Q: What chemical problem does this site pose?

A: The target, an archaeal ribosomal-protein-alanine N-acetyltransferase, presents acidic side chains beside leucines and aromatic rings. A binder has to accommodate both charged and greasy surface.

Q: The starting sequences are these.

Target: MNESMKAMMVSTSKGIVIKIRNFEMPDIRRVMEIEEESFLDGDAGLYLELYEEWPEGFLVAEKDNEILGFIVLVLTPEGEGRVFALAVDSGYRGRGIGRALLKTAFNVLRKRKIGYVHLEVRVSNQIARRLYRSVGFMETGFIPFYYKNGEGAIVMRKVL

Binder, 63 residues: VEELERFLRRLYREYRDNPEELIRFLEENIAAIIWGFPGISYREGENAILRAIREVKREARRR

Co-folded model of the target and the binder:
Amino acid sequence: MNESMKAMMVSTSKGIVIKIRNFEMPDIRRVMEIEEESFLDGDAGLYLELYEEWPEGFLVAEKDNEILGFIVLVLTPEGEGRVFALAVDSGYRGRGIGRALLKTAFNVLRKRKIGYVHLEVRVSNQIARRLYRSVGFMETGFIPFYYKNGEGAIVMRKVL
Amino acid sequence: VEELERFLRRLYREYRDNPEELIRFLEENIAAIIWGFPGISYREGENAILRAIREVKREARRR
């Protein structure tokens, strides 16, 4: 019945096929390895609290029972979606996993009748910025000194 | 971040009888609060404030 819970299979030219599903508590150790590797400057405790508040907004990408990436969504007090975190295992980047996670996340937000989603991304992260543009995000703002190293973030927003 | 967290704990004590007012204040003033604490990044400050909001919500439900 819950169509947003269906696995989304991604097959690349290199033959990788993945399953996208909701996060489950046993995934937390692997998710945190990917998060730390990706330098998101995140907070694991906050991720778990956000999961408890809205489990449908926390998705993982899995291959052969291994978590290869994840996305965490939040809803703002104003009713907008936010990609709070998105990361893919470094050995599996460039294979469409991030794009698949984003597309699944958009469906989750659309089922909630959410009309907008935004995110923050490092100014220097041209690969991620290209990915976000390719799925319909537009650059709309900037936050100085966003990350621990002093780097600013580009704010990007998409109409759903 | 320790300085911001100490500030947030002081606010909680000051507003303990008005948790909803504290939550609204924090939600509406995230950036302004972060600006008051040089040396922390926006993401570090935001994470600390969001944790504090959720802690206030949990404590209010226990009452």

How well do they fit together?

A: The starting binder has no convincing placement on the target. All structures and binding effects here are model predictions, which experiments might contradict.

Q: What is your best estimate for the binder mutations S41A+E46K+R54L: do they strengthen, weaken or preserve binding?

A: They greatly strengthen it, by this estimate, and this becomes the current lead. A defined pose appears, with loop residue A41 against target Y147 and K148. On the binder's third helix, K46 pairs with target E120, though close to target R82, and L54 rests on target E49, L50 and E53. Leucine plausibly suits that leucine and the glutamates' carbon stems, but the three mutations share the credit.

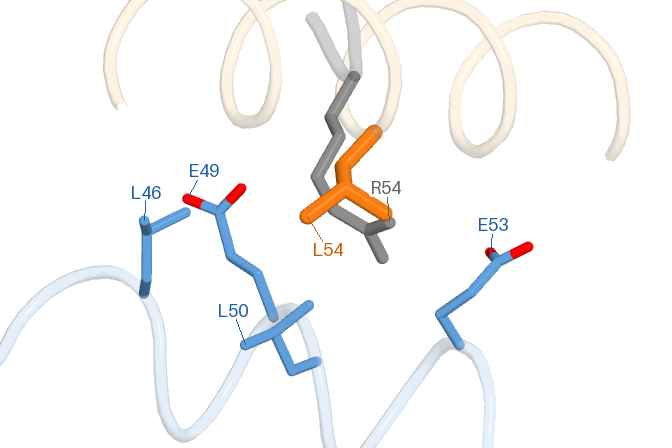
R54L beside target L46, E49, L50 and E53, with the old side chain gray, the new one orange and target residues blue. In every panel, a dashed line is a polar contact in that particular model; the text counts only contacts that most of the models share.

Q: Is E27Y+R58K+R61Y a stronger or weaker binder than the current lead?

A: A weaker one, as predicted. Y27, on the second helix, extends its contact from target P77 to T76 and E78, and K58 pairs with target E52. However, Y61 gives up arginine's salt bridge to target E53, which may outweigh those gains.

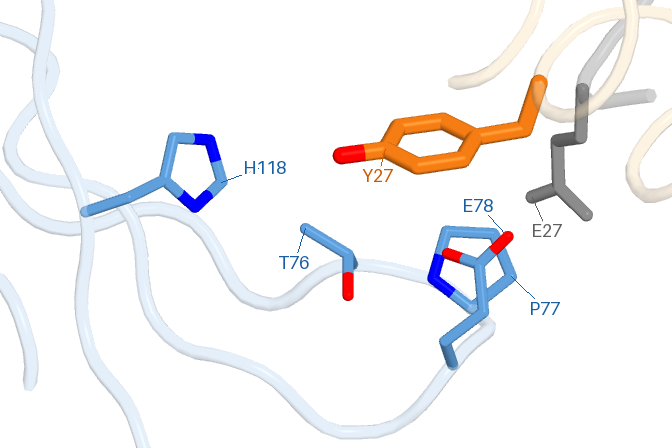
E27Y beside target T76, P77, E78 and H118.

Q: Explain what E27K+R43P+N47L does to binding.

A: It severely impairs predicted binding, leaving no reliable pose. In the lead, E27 touches target P77, N47 hydrogen-bonds to target D43, and R43 lies against target Y146 and Y147, bonding backbone to backbone with Y146. Proline has no backbone NH and leucine no polar tip, so either could be responsible.

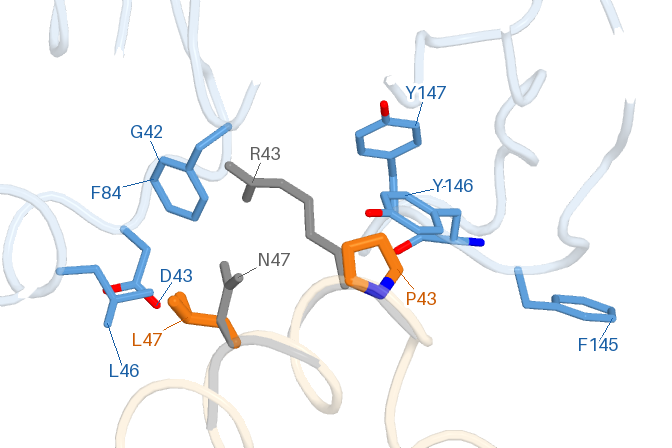
R43P+N47L laid onto the earlier pose, with target D43, L46, F84, Y146 and Y147.

Q: Evaluate the effect of R51K+E55R on affinity.

A: Predicted affinity increases, making this the current lead. K51 keeps the salt bridge to target D43 and adds target G45 to its packing on L46. R55 only grazes target E49, while binder R58 now pairs with that glutamate. Replacing an acid with a base probably suits this negative surface.

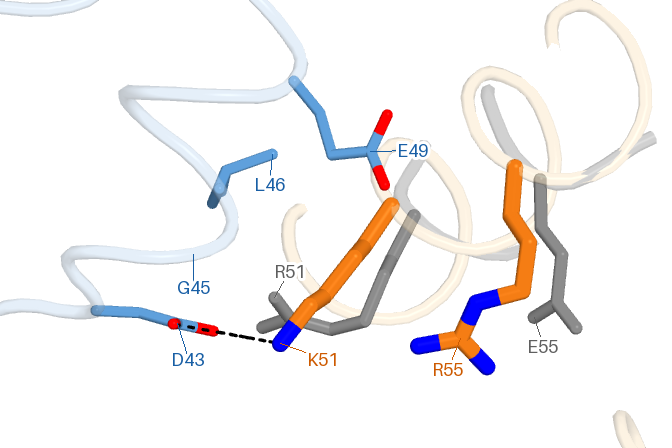
R51K+E55R beside target D43, G45, L46 and E49.

Q: Does E27A+Y42W+L50V strengthen, weaken or preserve binding?

A: It weakens it sharply, by this estimate, and the pose becomes uncertain. The lead's E27 meets target P77, its Y42 lies on target I143 and Y146, and its L50 touches target L46 and F84. Tryptophan may be too bulky or valine too short; this step cannot separate them.

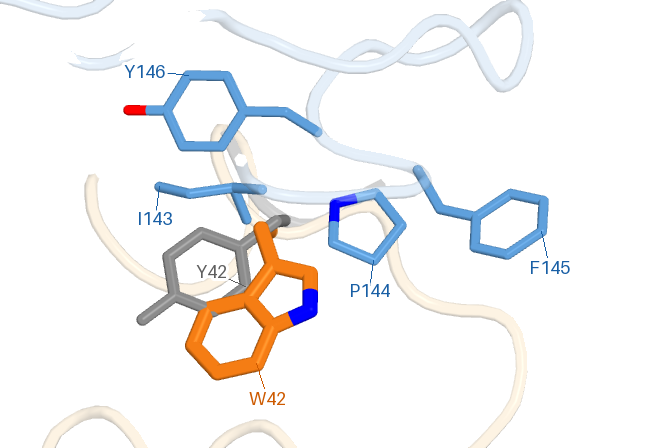
Y42W beside target I143, P144, F145 and Y146.

Q: Which describes R10D+A60I, stronger or weaker?

A: Neither; it is predicted to bind equivalently, so the lead stands. Position 10 on the first helix and position 60 on the third make no lasting target contact before or after. Binder R43 loses a salt bridge to target D41 at no apparent cost.

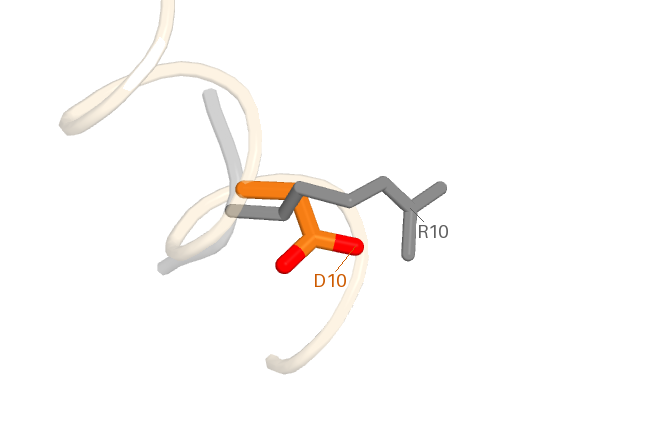
R10D, with no target residue close enough to draw.

Q: What does K46E+K57R do to binding?

A: It leaves modelled binding about unchanged, and is not kept. Binder position 46 sits between opposite charges, target R82 and E120, so reversing it trades one attraction and one repulsion for another of each. E46 also hydrogen-bonds to target Y146, and R57 preserves the salt bridge to target E53.

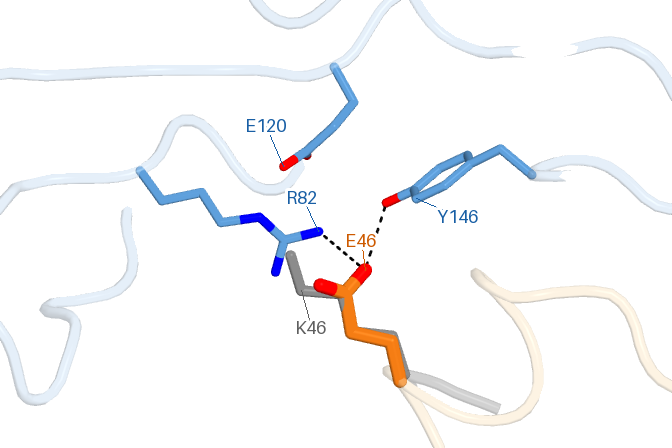
K46E beside target R82, E120 and Y146.

Q: How does Y42L+K46E+R58H affect affinity?

A: Computed affinity increases, and this becomes the current lead. L42 retains target Y146 but loses I143 and the backbone bonds, while E46 hydrogen-bonds to target Y146. H58 exchanges a salt bridge with target E49 for hydrogen bonds to E49 and E53, packing against both and E52. Binder R62 also pairs with target E52. The compact histidine ring may fit well among these acids.

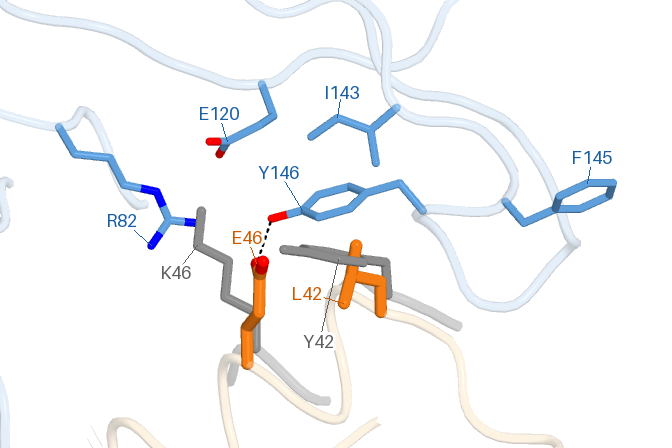
Y42L+K46E beside target R82, E120, I143, F145 and Y146.

Q: What is your estimate for F7H+L42Y+E46K?

A: It preserves binding, by this estimate, and the lead stays. H7, like F7, is off the interface. Y42 recovers target I143 and the backbone bonds, and K46 pairs again with target E120. Undoing two of the previous mutations costs nothing evident, which points to H58 as the useful one.

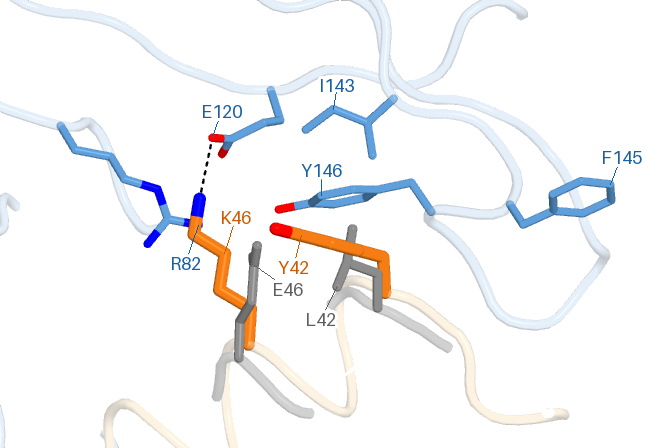
L42Y+E46K beside target R82, E120, I143, F145 and Y146.

Q: Is L42Y+H58R stronger or weaker than the lead?

A: Weaker, in the prediction. Y42 regains target I143, but R58 holds only target E49 where histidine engages three glutamates, and binder R62 loses target E52. Since Y42 is tolerated in the previous step, losing histidine is the likelier cause.

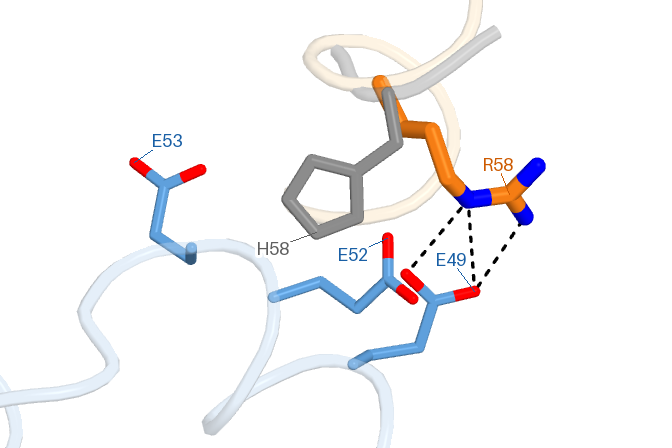
H58R beside target E49, E52 and E53.

Q: Explain the effect of L42Y+R43G+H58R.

A: It greatly impairs predicted binding. Only R43G differs from the previous step, so it accounts for the deeper drop. Glycine keeps the backbone bond to target Y146 but loses the packing on Y146 and Y147 and the hydrogen bond to target L40's backbone. Binder R55 also lets go of target E49. Arginine's long side chain appears to be an anchor.

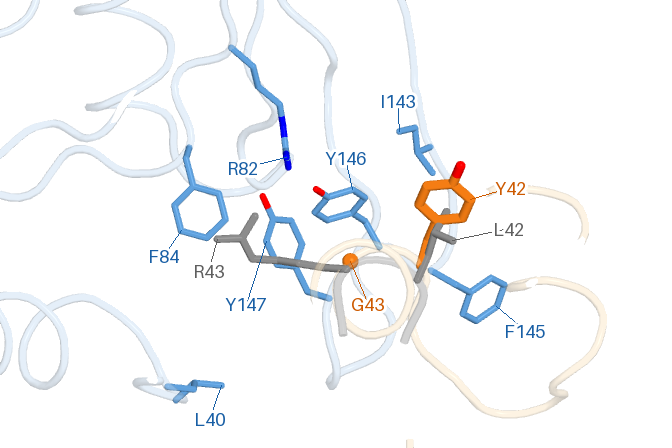
R43G+L42Y beside target L40, R82, F84, I143, Y146 and Y147.

Q: Evaluate E44D+E46W+K51M for affinity.

A: Predicted affinity decreases steeply. The shorter D44 still touches target K148 but loses the salt bridge. W46 gives up the hydrogen bond to target Y146 and merely brushes target R82. M51 packs against target G45 and L46 but cannot pair with D43. Each removes a polar link, and the losses may add up.

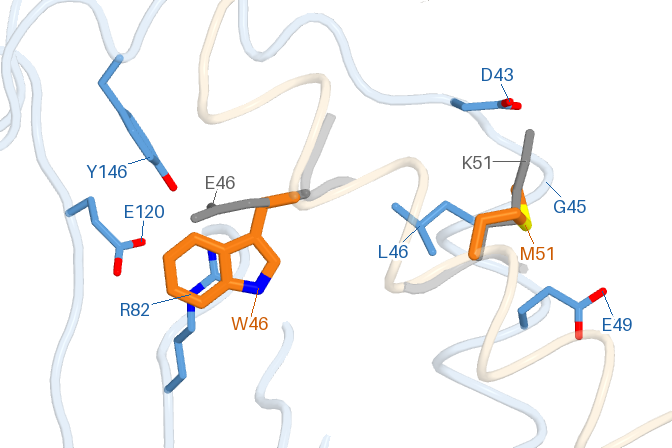
K51M+E46W beside target D43, G45, L46, R82 and Y146.

Q: Does L42V+H58K+R61Y strengthen, weaken or preserve binding?

A: It weakens it, by this estimate. V42 adds target I143 and backbone bonds to target F145 and Y146. But K58 holds only target E52, and Y61 loses the salt bridge to target E53, so a looser grip on the glutamates is a plausible cause.

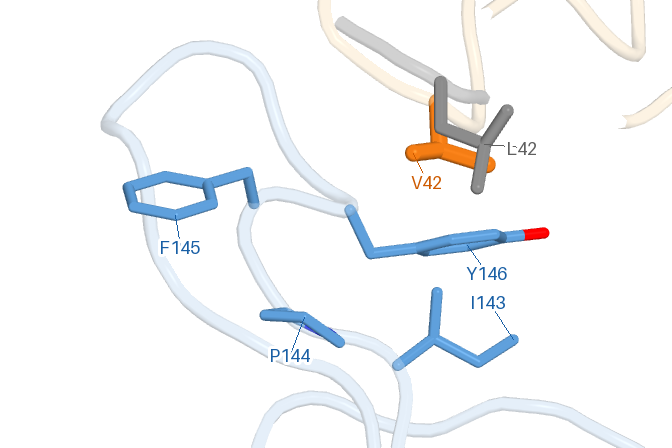
L42V beside target I143, P144, F145 and Y146.

Q: Is L42Y+E46A+K51R the stronger or the weaker binder?

A: The weaker, as modelled. Y42 regains its earlier contacts, and R51 keeps target D43 and L46. A46 loses the hydrogen bond to target Y146 and has no steady partner. That may explain the decline, though the return to R51 could contribute.

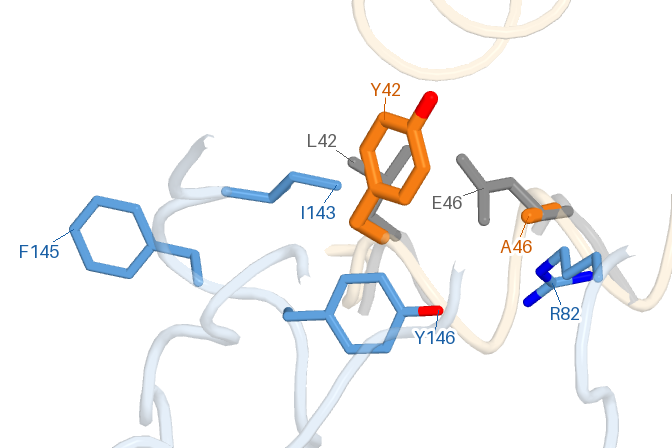
L42Y+E46A beside target R82, I143, F145 and Y146.

Q: What does R43Y+L54K+K57E do to binding?

A: It badly impairs predicted binding, and no dependable pose remains. Tyrosine replaces the arginine anchor, lysine puts a charge where leucine covers target L50, and E57 turns an attraction to target E53 into likely repulsion. Any of these could matter.

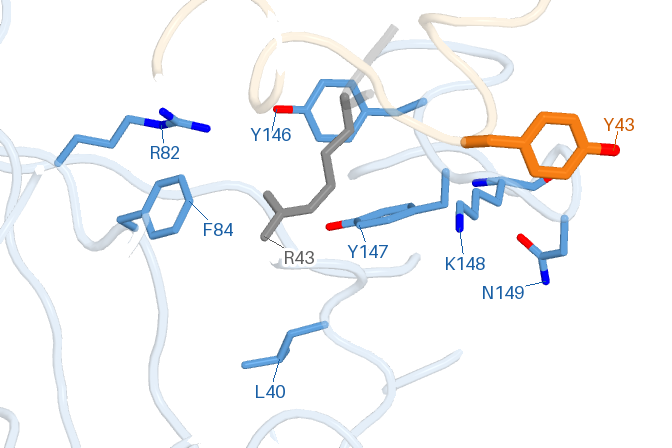
R43Y laid onto the earlier pose, with target L40, R82, F84, Y146 and Y147.

Q: How does affinity respond to L42I+R43I+K51L?

A: Computed affinity falls a long way, again without a trustworthy pose. I42 stays greasy where leucine meets target Y146. However, hydrocarbon side chains at binder positions 43 and 51 cannot reproduce the bonds to target L40 and D43, suggesting that packing alone is insufficient there.

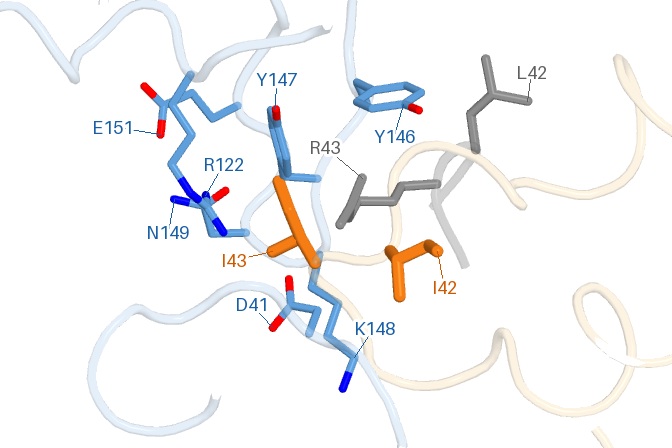
R43I+L42I laid onto the earlier pose, with target D41, Y146, Y147 and K148.

Q: What is your estimate for A41T+R55M+R61V?

A: It weakens binding, by this estimate. T41 touches target K148 as well as Y147. M55 still lies against target E49 but has no charge to pair with it, and V61 loses target E53. The missing salt bridges probably outweigh the extra packing.

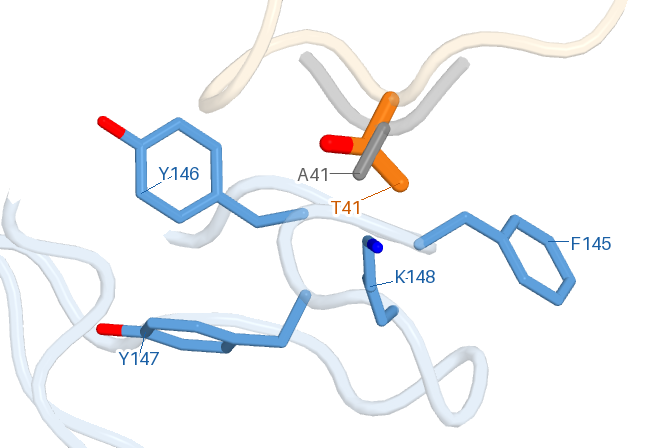
A41T beside target F145, Y146, Y147 and K148.

Q: Is A41E+R43E+K51E stronger or weaker than the lead?

A: Far weaker, in the prediction, with no credible pose. E41 puts a charge where alanine meets target Y147, E43 removes the arginine anchor, and E51 would face target D43. Added negative charge likely clashes with this acidic site.

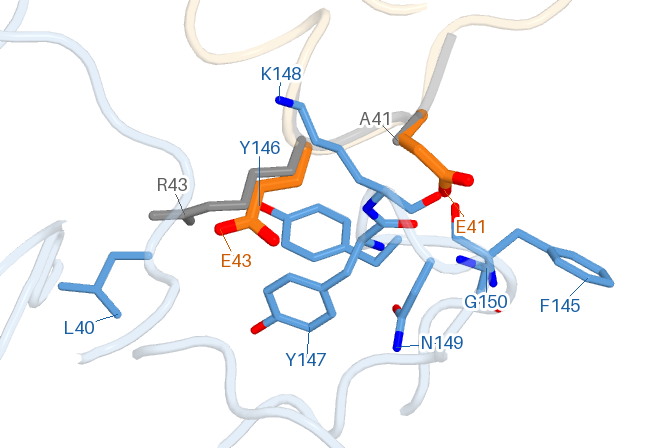
R43E+A41E laid onto the earlier pose, with target L40, Y146, Y147 and K148.

Q: Which design is best overall?

A: The current lead, which carries S41A+Y42L+R51K+R54L+E55R+R58H, with position 46 back at glutamate. It is predicted to bind far better than the start, with a confidently modelled interface.

Its sequence: VEELERFLRRLYREYRDNPEELIRFLEENIAAIIWGFPGIALREGENAILKAILRVKHEARRR

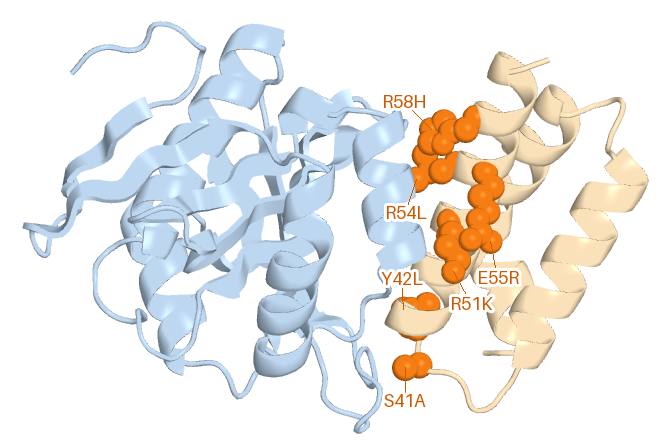
The final complex, with the target pale blue, the binder pale orange and side chains that differ from the start as orange spheres.

Q: What does this target want from a binder?

A: The predictions favor an interface carried by the third helix and the loop before it. At one end, binder A41, L42 and especially R43 meet target Y146 and Y147, while E44 pairs with target K148. Position 42 accepts leucine or tyrosine, and 46 glutamate or lysine. In the middle, binder N47, L50 and L54 cover target L46, F84 and L50, and K51 pairs with target D43. At the other end, H58 nestles among target E49, E52 and E53, supported by positive side chains at 55, 57, 61 and 62.

The predictions disfavor replacing R43 or H58, trading salt bridges for greasy contacts, and placing acids opposite the target's acids, although most of that evidence comes from combined mutations.